# Side-chain replacements in a minibinder against an *Aliivibrio* response regulator

The target was a response regulator transcription factor from an unclassified *Aliivibrio*, or possibly one domain of it.

Target sequence: MKNKINVILVDDIKFSRKVISFIINKNFGDKVNILDANNSNDVQSILNKNITINGIISDIMMPNGDGLELIHMLSGHNHKIPMIIVSSVNKKNIEKALNKAESSGVNILNAFKKPILAEDIVISIESFMQQEVNNQQVDYYV

Starting binder sequence: MTRKEKFDELLEALRERGIDSSSTPSEIERAADALLERRGEDDPERALEFANLIRLFVRARRQ

Predicted complex (target, then binder):
């Protein structure tokens, strides 16, 4: 049985979020609730609500270092929310973000080069759903 | 069609809607919305490529 999941889309460009949202809605319908964020402050505001967040898809190359600020903010968060990173090109920036996340205990599931493909979006959502299923299951072997 | 040819086609579509070097981020995003609605959503990869083009234009204007 699949539960509805809540996913934050983080990108300073509204049009980019609209396109990604359309693809998610087309493939998953009402199984996914999408919450928009322009920056790390918007994410903080969403996380301060009493809403379970099942995943974050974020552009790490947002202006003023907001992608790295988001990772820093999440490192202080009690729950290890799964995160998918989208990066424009730079292998060094991807590696920097991954190193920061690992040292801070942030749960990075995957990183994709821009432009992200529709299949990458679908795989990301499926990964969030699989994480939720795993968290709800009881270990019958203990 | 090559990636460059697809990119040039989308750029021309923006120009036909009056987008130029003086256009604001809001004007660019409204033109993009209109183009997305009229083209339909049969090709999600083209929509994602278009979003990447729009990102470049919007960020160039924010400097």
């Amino acid at each position: 049985m699949k539960n509805k999941i809540n996913v934050i889309l983080v990108d300073d460009i509204k049009f980019s979020r609209k396109v990604i949202s359309f693809i998610i809605n087309k493939n998953f319908g009402d199984k996914v609730n999408i919450l928009d964020a322009n920056n790390s402050n918007d994410v903080q505001s969403i996380l301060n609500k009493n809403i379970t967040i099942n995943g974050i898809i974020s552009d790490i190359m947002m202006p003023n270092g907001d992608g790295l600020e988001l990772i820093h903010m999440l490192s202080g968060h009690n729950h290890k929310i799964p995160m998918i990173i989208v990066s424009s090109v730079n292998k060094k920036n991807i590696e920097k973000a991954l190193n920061k996340a690992e040292s801070s205990g942030v749960n990075i599931l995957n990183a994709f080069k821009k432009p992200i493909l529709a299949e990458d979006i679908v795989i990301s959502i499926e990964s969030f759903m699989q994480q939720e299923v795993n968290n709800q299951q009881v270990d019958y072997y203990v | 069609m090559t990636r460059k040819e697809k990119f040039d086609e989308l750029l021309e579509a923006l120009r036909e809607r009056g987008i130029d070097s003086s256009s604001t981020p809001s004007e660019i995003e409204r033109a993009a919305d209109a183009l997305l609605e009229r083209r339909g959503e049969d090709d999600p990869e083209r929509a994602l490529e278009f979003a990447n083009l729009i990102r470049l234009f919007v960020r160039a204007r924010r400097q």

Every structure and outcome here reflects a computed view of the interface, not a laboratory measurement.

## A47→Y

Binder A47, in helix 3, only grazed target V19. With tyrosine in its place, the predicted association was on par with that of the parent, the best design so far, and the replacement was not kept.

Y47 packed against V19, but binder A51 lost its own contact with that residue, so one contact may simply have been traded for another.

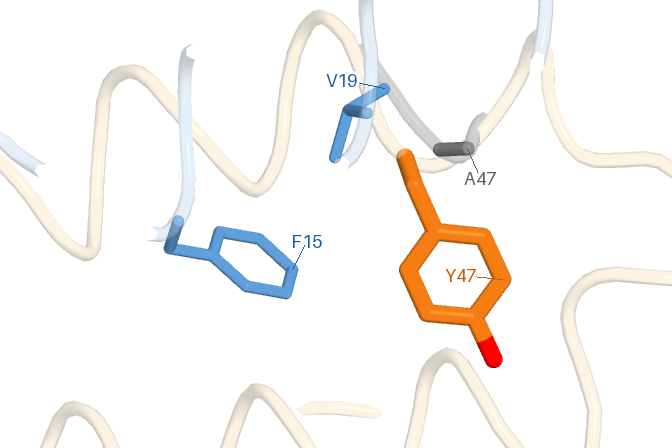
A47→Y beside target F15 and V19, with the old side chain in gray, the new one in orange and target residues in blue. Only one of the repeated predictions is pictured each time, with dashes for its possible hydrogen bonds; the text counts only contacts that most of the models share.

## E45→N and A47→Y

The same tyrosine was next paired with asparagine at binder position 45, also in helix 3, where E45 had rested on target L117 and hydrogen-bonded to the backbone of A118. The complex was predicted to form more readily, and this variant became the parent.

N45 kept both contacts and added a hydrogen bond to target E119, while Y47 again met V19. Since tyrosine alone had made little difference, the gain probably came from asparagine or from the pairing. A neutral amide can donate a hydrogen bond to E119, whereas a glutamate would tend to repel it.

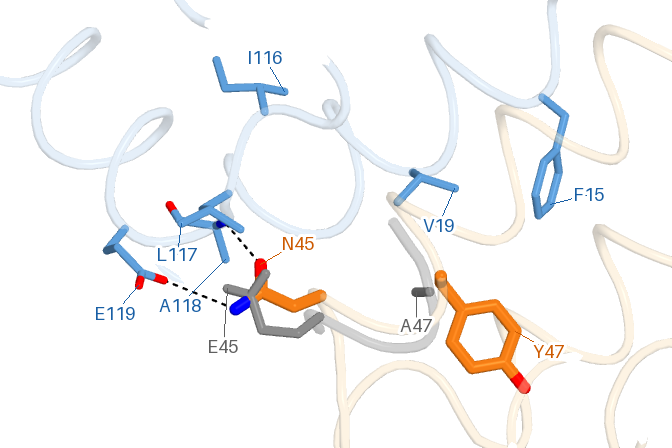
E45→N and A47→Y with target F15, V19 and I116 through E119.

## N45→M

Methionine then replaced binder N45, which had touched target L117 and hydrogen-bonded to A118 and E119. Predicted binding was greatly reduced, and asparagine stayed.

The variant could not be placed on the target with confidence. Methionine is longer and lacks the amide, which suggests that this site preferred a compact hydrogen-bonding group.

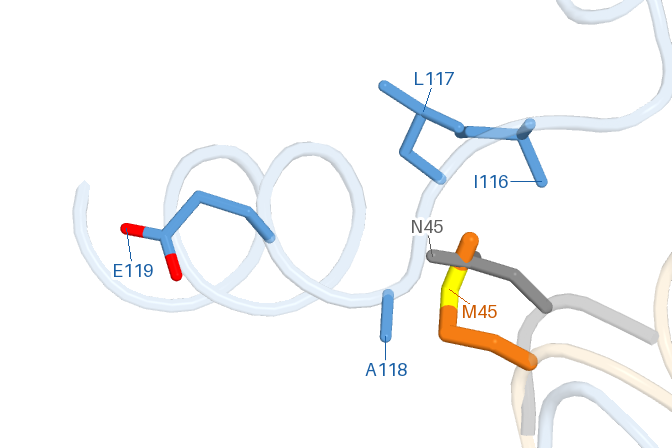
N45→M with target I116, L117, A118 and E119.

## I54→L

Binder I54, in helix 3, lay against target F15. Modelling indicated impaired binding with leucine there, and the parent was retained.

L54 still touched F15, but binder E29 lost its hydrogen bonds to the backbone of target K14 and F15. The two side chains differ only in where they branch, so a small change in packing may have been passed on to the neighbouring helix.

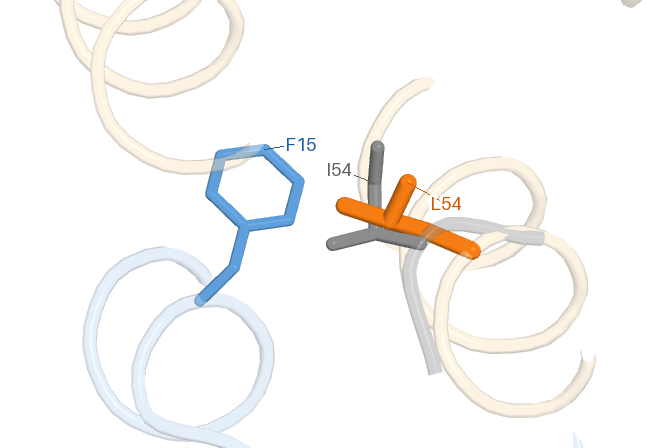
I54→L beside target F15.

## E29→Y

Binder E29, in helix 2, touched target K14 and hydrogen-bonded to the backbone of K14 and F15. For the variant carrying tyrosine there, the predicted association was disfavored relative to the parent.

The binder adopted a different pose, with Y29 against target I13, F15, K114 and P115. The ring probably could not stand in for a carboxylate at the backbone, and its new packing did not appear to compensate.

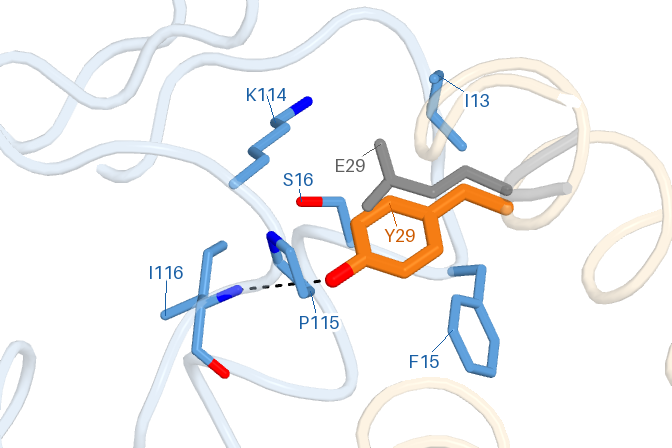
E29→Y with target I13, F15, K114 and P115, the old binder overlaid on the new pose.

## E41→S and R62→Y

Binder E41, in helix 2, formed a salt bridge with target K26, and binder R62, in helix 3, engaged target D12 through a salt bridge and a backbone hydrogen bond. With serine and tyrosine in their respective places, the complex was predicted to form less readily.

S41 only brushed target F22 and K26, Y62 found no lasting partner, and binder E29 lost its backbone hydrogen bonds. The removal of charge pairs was a plausible cause, although the cost could not be assigned to either replacement.

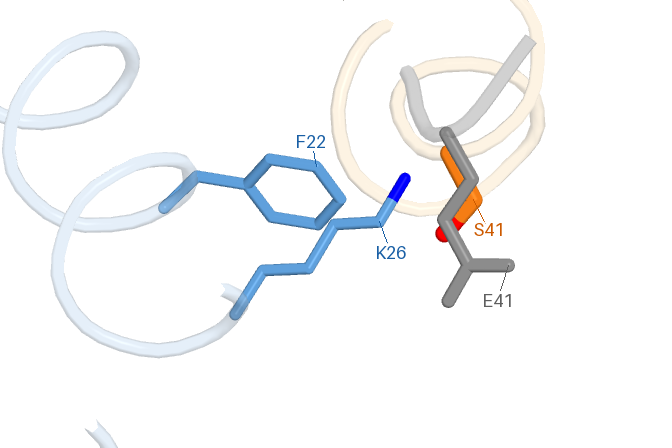
E41→S beside target F22 and K26.

## N52→E

Binder N52, in helix 3, lay just within reach of target K114 and P115. After its replacement by glutamate, predicted binding improved, and the variant became the parent.

E52 packed against both residues and formed a salt bridge with K114. Its extra length and negative charge probably suited a lysine that also lay close to the positive charge of binder R55.

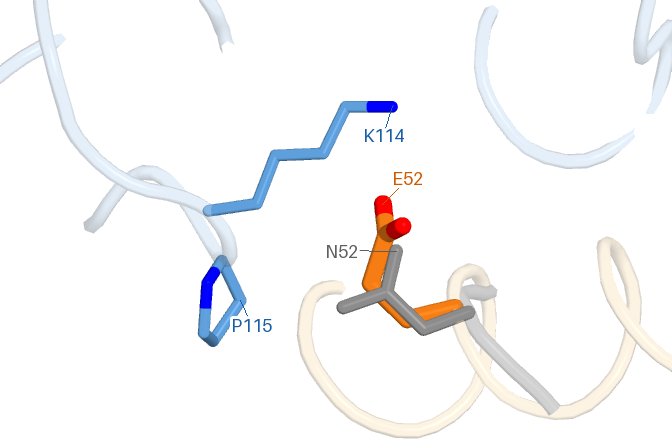
N52→E beside target K114 and P115.

## R55→Q

Binder R55, in helix 3, formed salt bridges with target D11, D12 and D59, rested on I13 and hydrogen-bonded to S16, while lying near K114. The computed effect of glutamine there was impaired binding.

Q55 kept the I13 contact and hydrogen-bonded to K114, but the bridges from this position were gone, as was that between binder E52 and K114. Pairing with the aspartate cluster apparently outweighed any repulsion between arginine and the lysine.

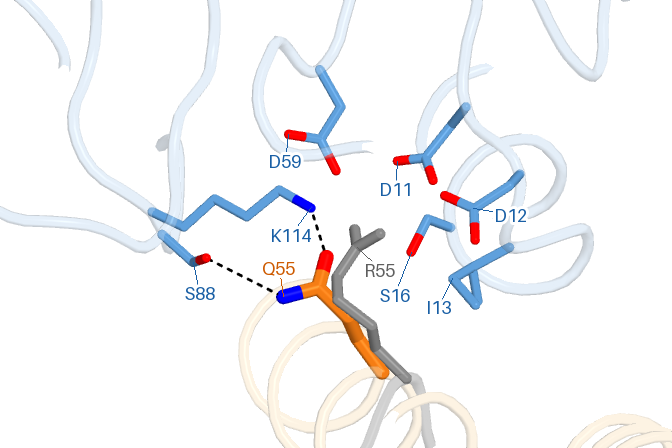
R55→Q among target D11, D12, I13, S16, D59 and K114.

## I54→F

Binder I54, which packed against target F15, was next replaced by phenylalanine. The predicted association was strongly disfavored relative to the parent.

F54 reached target I13 as well as F15, but binder L36 lost its contact with F15, and binder E29 exchanged its backbone hydrogen bonds for a salt bridge with target K18. Taken with the leucine variant, this suggested that shape mattered more here than hydrophobic bulk.

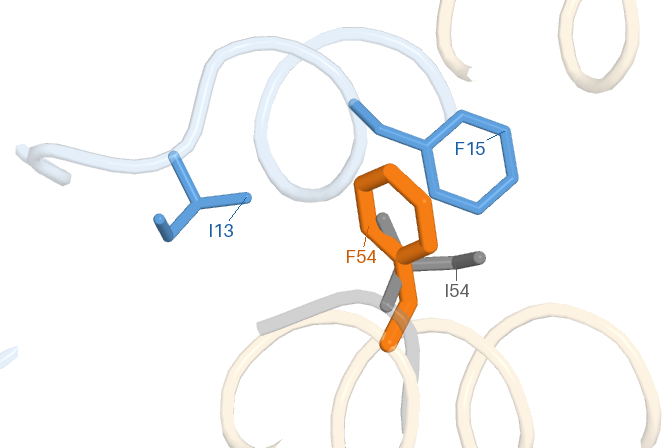
I54→F beside target I13 and F15.

## R17→Y

Binder R17 sat in a loop and had no persistent contact with the target. With tyrosine there, the complex was predicted to form more readily, and the replacement was carried forward.

Y17 did not engage the target either, and binder E29 lost its backbone hydrogen bonds. The contacts did not explain the gain, but they cautioned against blaming earlier setbacks on the loss of those bonds alone.

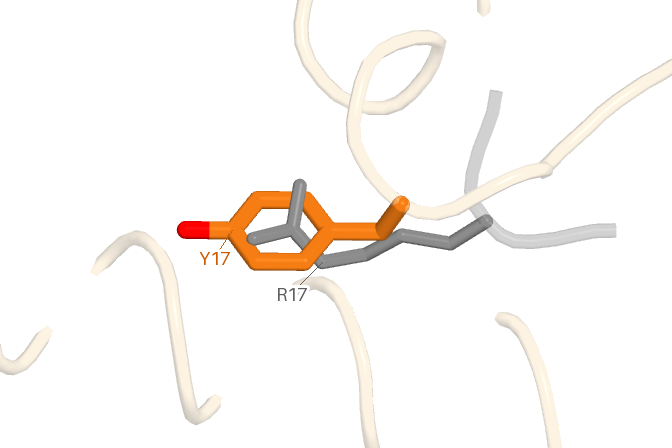
R17→Y, with no target residue near enough to be drawn.

## D33→R and R55→V

Binder D33, in helix 2, formed a salt bridge with target K18, while binder R55 paired with the target's aspartate cluster. After they became arginine and valine respectively, predicted binding fell sharply.

R33 set a positive charge beside K18, and V55 retained only the contact with target I13. Binder E52 also lost its salt bridge. Charge matching was thus undone on both helices, a likely reason for the fall, though the share of each replacement was unknown.

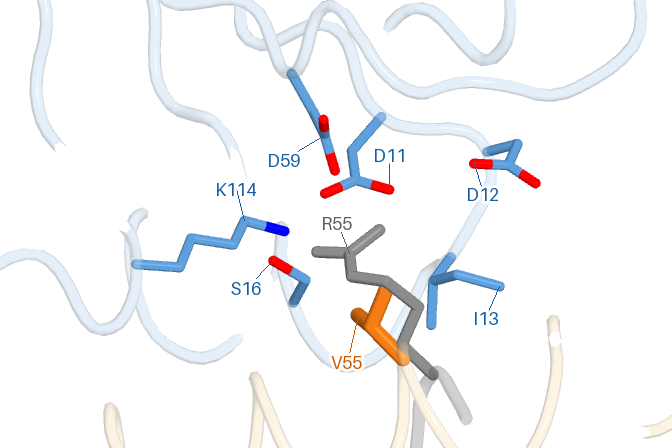
R55→V among target D11, D12, I13, S16, D59 and K114.

## R3→F and L10→M

Binder R3 and L10, both in helix 1 and without steady partners on the target, became phenylalanine and methionine. Modelling indicated improved binding, and both replacements entered the parent.

Neither new residue made a lasting contact, but binder D33 and Y47 now packed against target F15. A subtle adjustment of the helical bundle was one possible cause, and neither replacement could be credited separately.

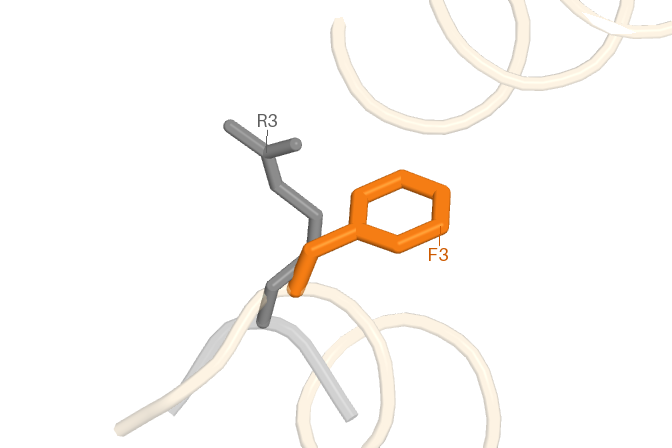
R3→F, with no target residue within drawing range.

## L36→R and N45→Y

Binder L36, in helix 2, covered target F15, V19 and F22, while binder N45 met target L117 and the A118 backbone. For the variant carrying arginine and tyrosine at these positions, the predicted association was heavily disfavored.

No reliable pose emerged. A charge on a hydrophobic patch and a large ring at a compact polar site could each have been disruptive.

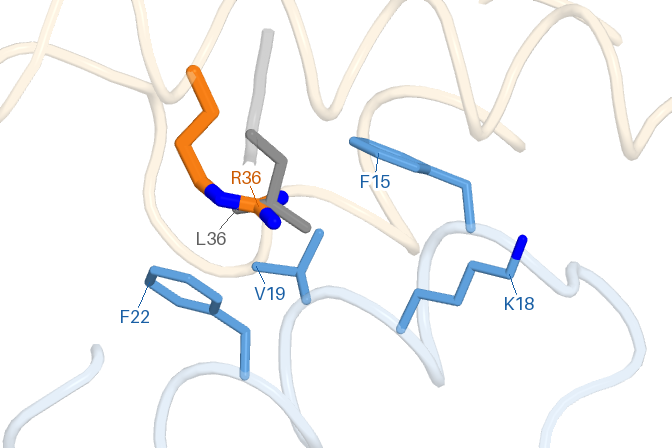
L36→R with target F15, K18, V19 and F22, the variant overlaid on the earlier design's pose.

## G40→K and N45→D

Binder G40, in helix 2, skirted target F22, and binder N45 lay against target L117 and bonded to the A118 backbone. With lysine and aspartate in their places, the complex was predicted to form far less readily.

K40 made no stable contact, and D45 preserved those of asparagine, but binder L36 came away from target V19 and F22. Either the lost packing or the return of a negative charge near target E119 might have been responsible.

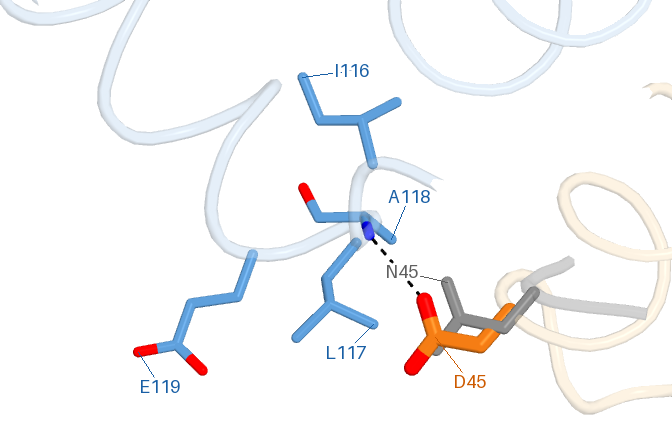
N45→D with target I116, L117, A118 and E119.

## L36→V and G40→P

Valine replaced binder L36, which had spanned target F15, V19 and F22, and proline replaced binder G40 at the edge of F22. Predicted binding was reduced.

V36 reached only F15, P40 had no steady partner, and binder E41 no longer packed against target F22 and K26. Valine was probably too short to cover the patch, and proline, which lacks a backbone NH, may also have disturbed the end of helix 2.

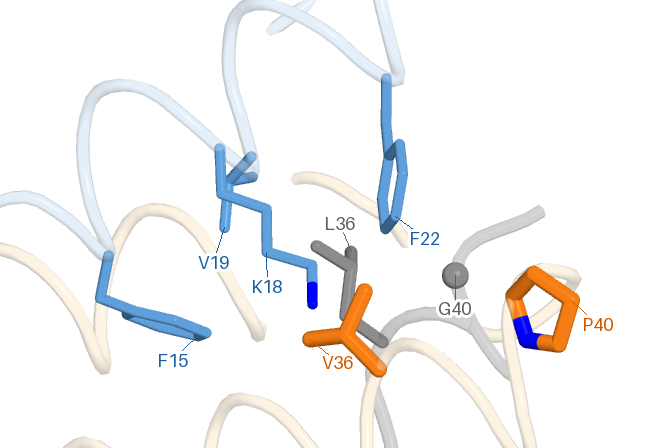
L36→V and G40→P with target F15, K18, V19 and F22.

## N45→L and R55→D

Binder N45, hydrogen-bonded to target A118, became leucine, and binder R55, paired with the target's aspartates, itself became aspartate. The computed result was severely impaired binding.

L45 lost the hydrogen bond and scarcely reached target L117. D55 formed a salt bridge with target K114, but binder E52 lost its own, and the new carboxylate lay close to target D11 and D59. Repulsion and the missing polar contacts probably acted together.

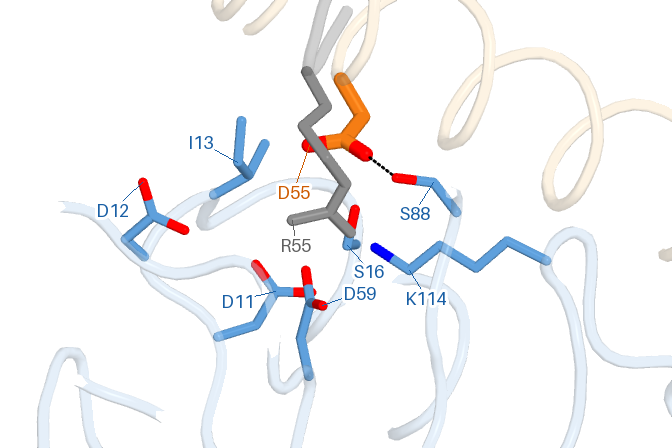
R55→D among target D11, D12, I13, S16, D59 and K114.

## E29→W and F50→M

In this parent, binder E29 rested on target F15, which binder F50, in helix 3, touched only lightly. With tryptophan and methionine in their places, the predicted association was much less favorable.

The pose changed, with W29 against target F15 and P115 and M50 against F15. Tyrosine at position 29 had also moved the binder, so the large ring was a reasonable suspect, although methionine could have contributed.

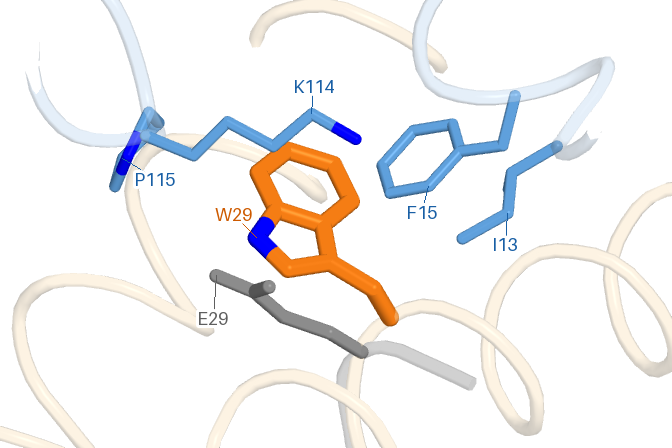
E29→W with target I13, F15, K114 and P115, the old binder overlaid on the new pose.

## D33→N and A51→S

Binder D33 touched target F15 and formed a salt bridge with K18, while binder A51, in helix 3, sat against target F15 and S16. With asparagine and serine in their places, the complex was predicted to form about as readily, and the parent was retained.

Both new residues preserved the packing, though the salt bridge disappeared. Similar size may have been enough here, and the bridge seemed dispensable, at least in this combination.

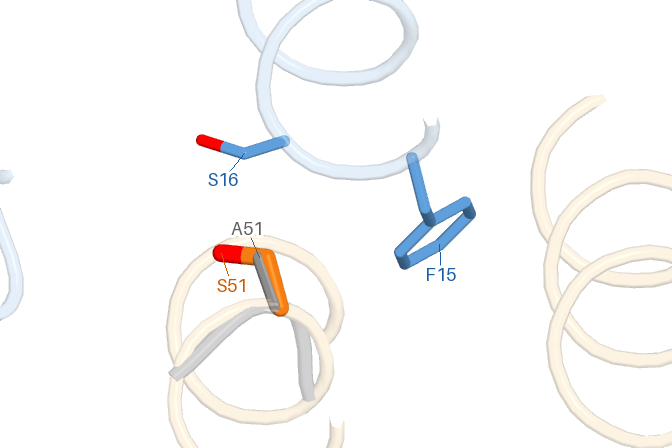
A51→S beside target F15 and S16.

## R59→K

Binder R59, in helix 3, formed salt bridges with target D12 and D59 and hydrogen-bonded to the backbone of target M61. After replacement by lysine, predicted binding was essentially unchanged, and arginine stayed.

K59 held none of these contacts steadily, so the contacts did not account for the outcome. A positive charge near the acidic surface may have sufficed.

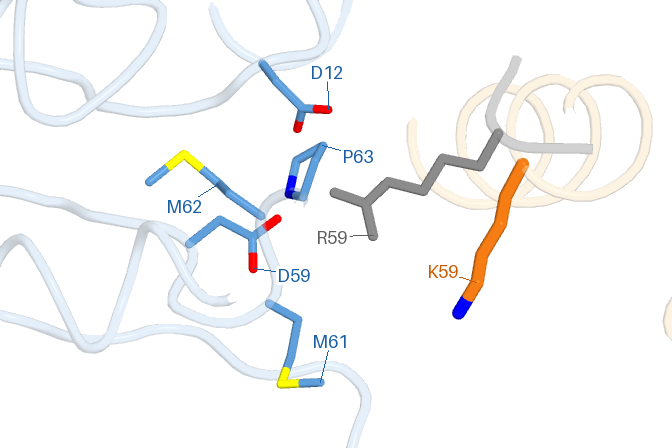
Binder R59→K with target D12, D59, M61, M62 and P63.

## The resulting design

The best design overall carried R3→F, L10→M, R17→Y, E45→N, A47→Y and N52→E. It was predicted to bind far better than the starting binder, and its interface was modelled with confidence.

Final binder sequence: MTFKEKFDEMLEALREYGIDSSSTPSEIERAADALLERRGEDDPNRYLEFAELIRLFVRARRQ

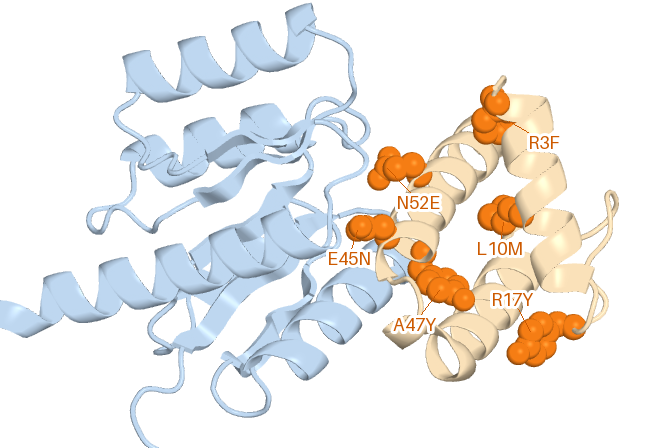
The final complex, with the target in pale blue, the binder in pale orange and side chains that differ from the start as orange spheres.

## What the target favored in a binder

The predictions favored closely fitted hydrophobic packing from helices 2 and 3. Binder L36 spanned target F15, V19 and F22, and binder A32, Y47, A51 and I54 also gathered around F15. Binder L48, which was never varied, lay against target V19, I23, I116 through A118, and I121. Isoleucine was preferred at binder position 54 over leucine and especially phenylalanine, and variants with a shorter or charged residue at 36 or an aromatic ring at 29 fared worse.

Around this core, the predictions favored matched polar groups on the binder: arginine at 55 for target D11, D12 and D59, glutamate at 52 for target K114, and a compact, neutral asparagine at 45 for the backbone of target A118. Conservative replacements at binder positions 33, 51 and 59 were tolerated, whereas losing the charges at 41 and 62 together was costly. Replacements away from the interface also helped, for unclear reasons. The most consistent changes to avoid were removing R55 and putting a hydrophobic, aromatic or acidic residue in place of N45, since every such variant had poorer predicted binding, although most carried a second replacement.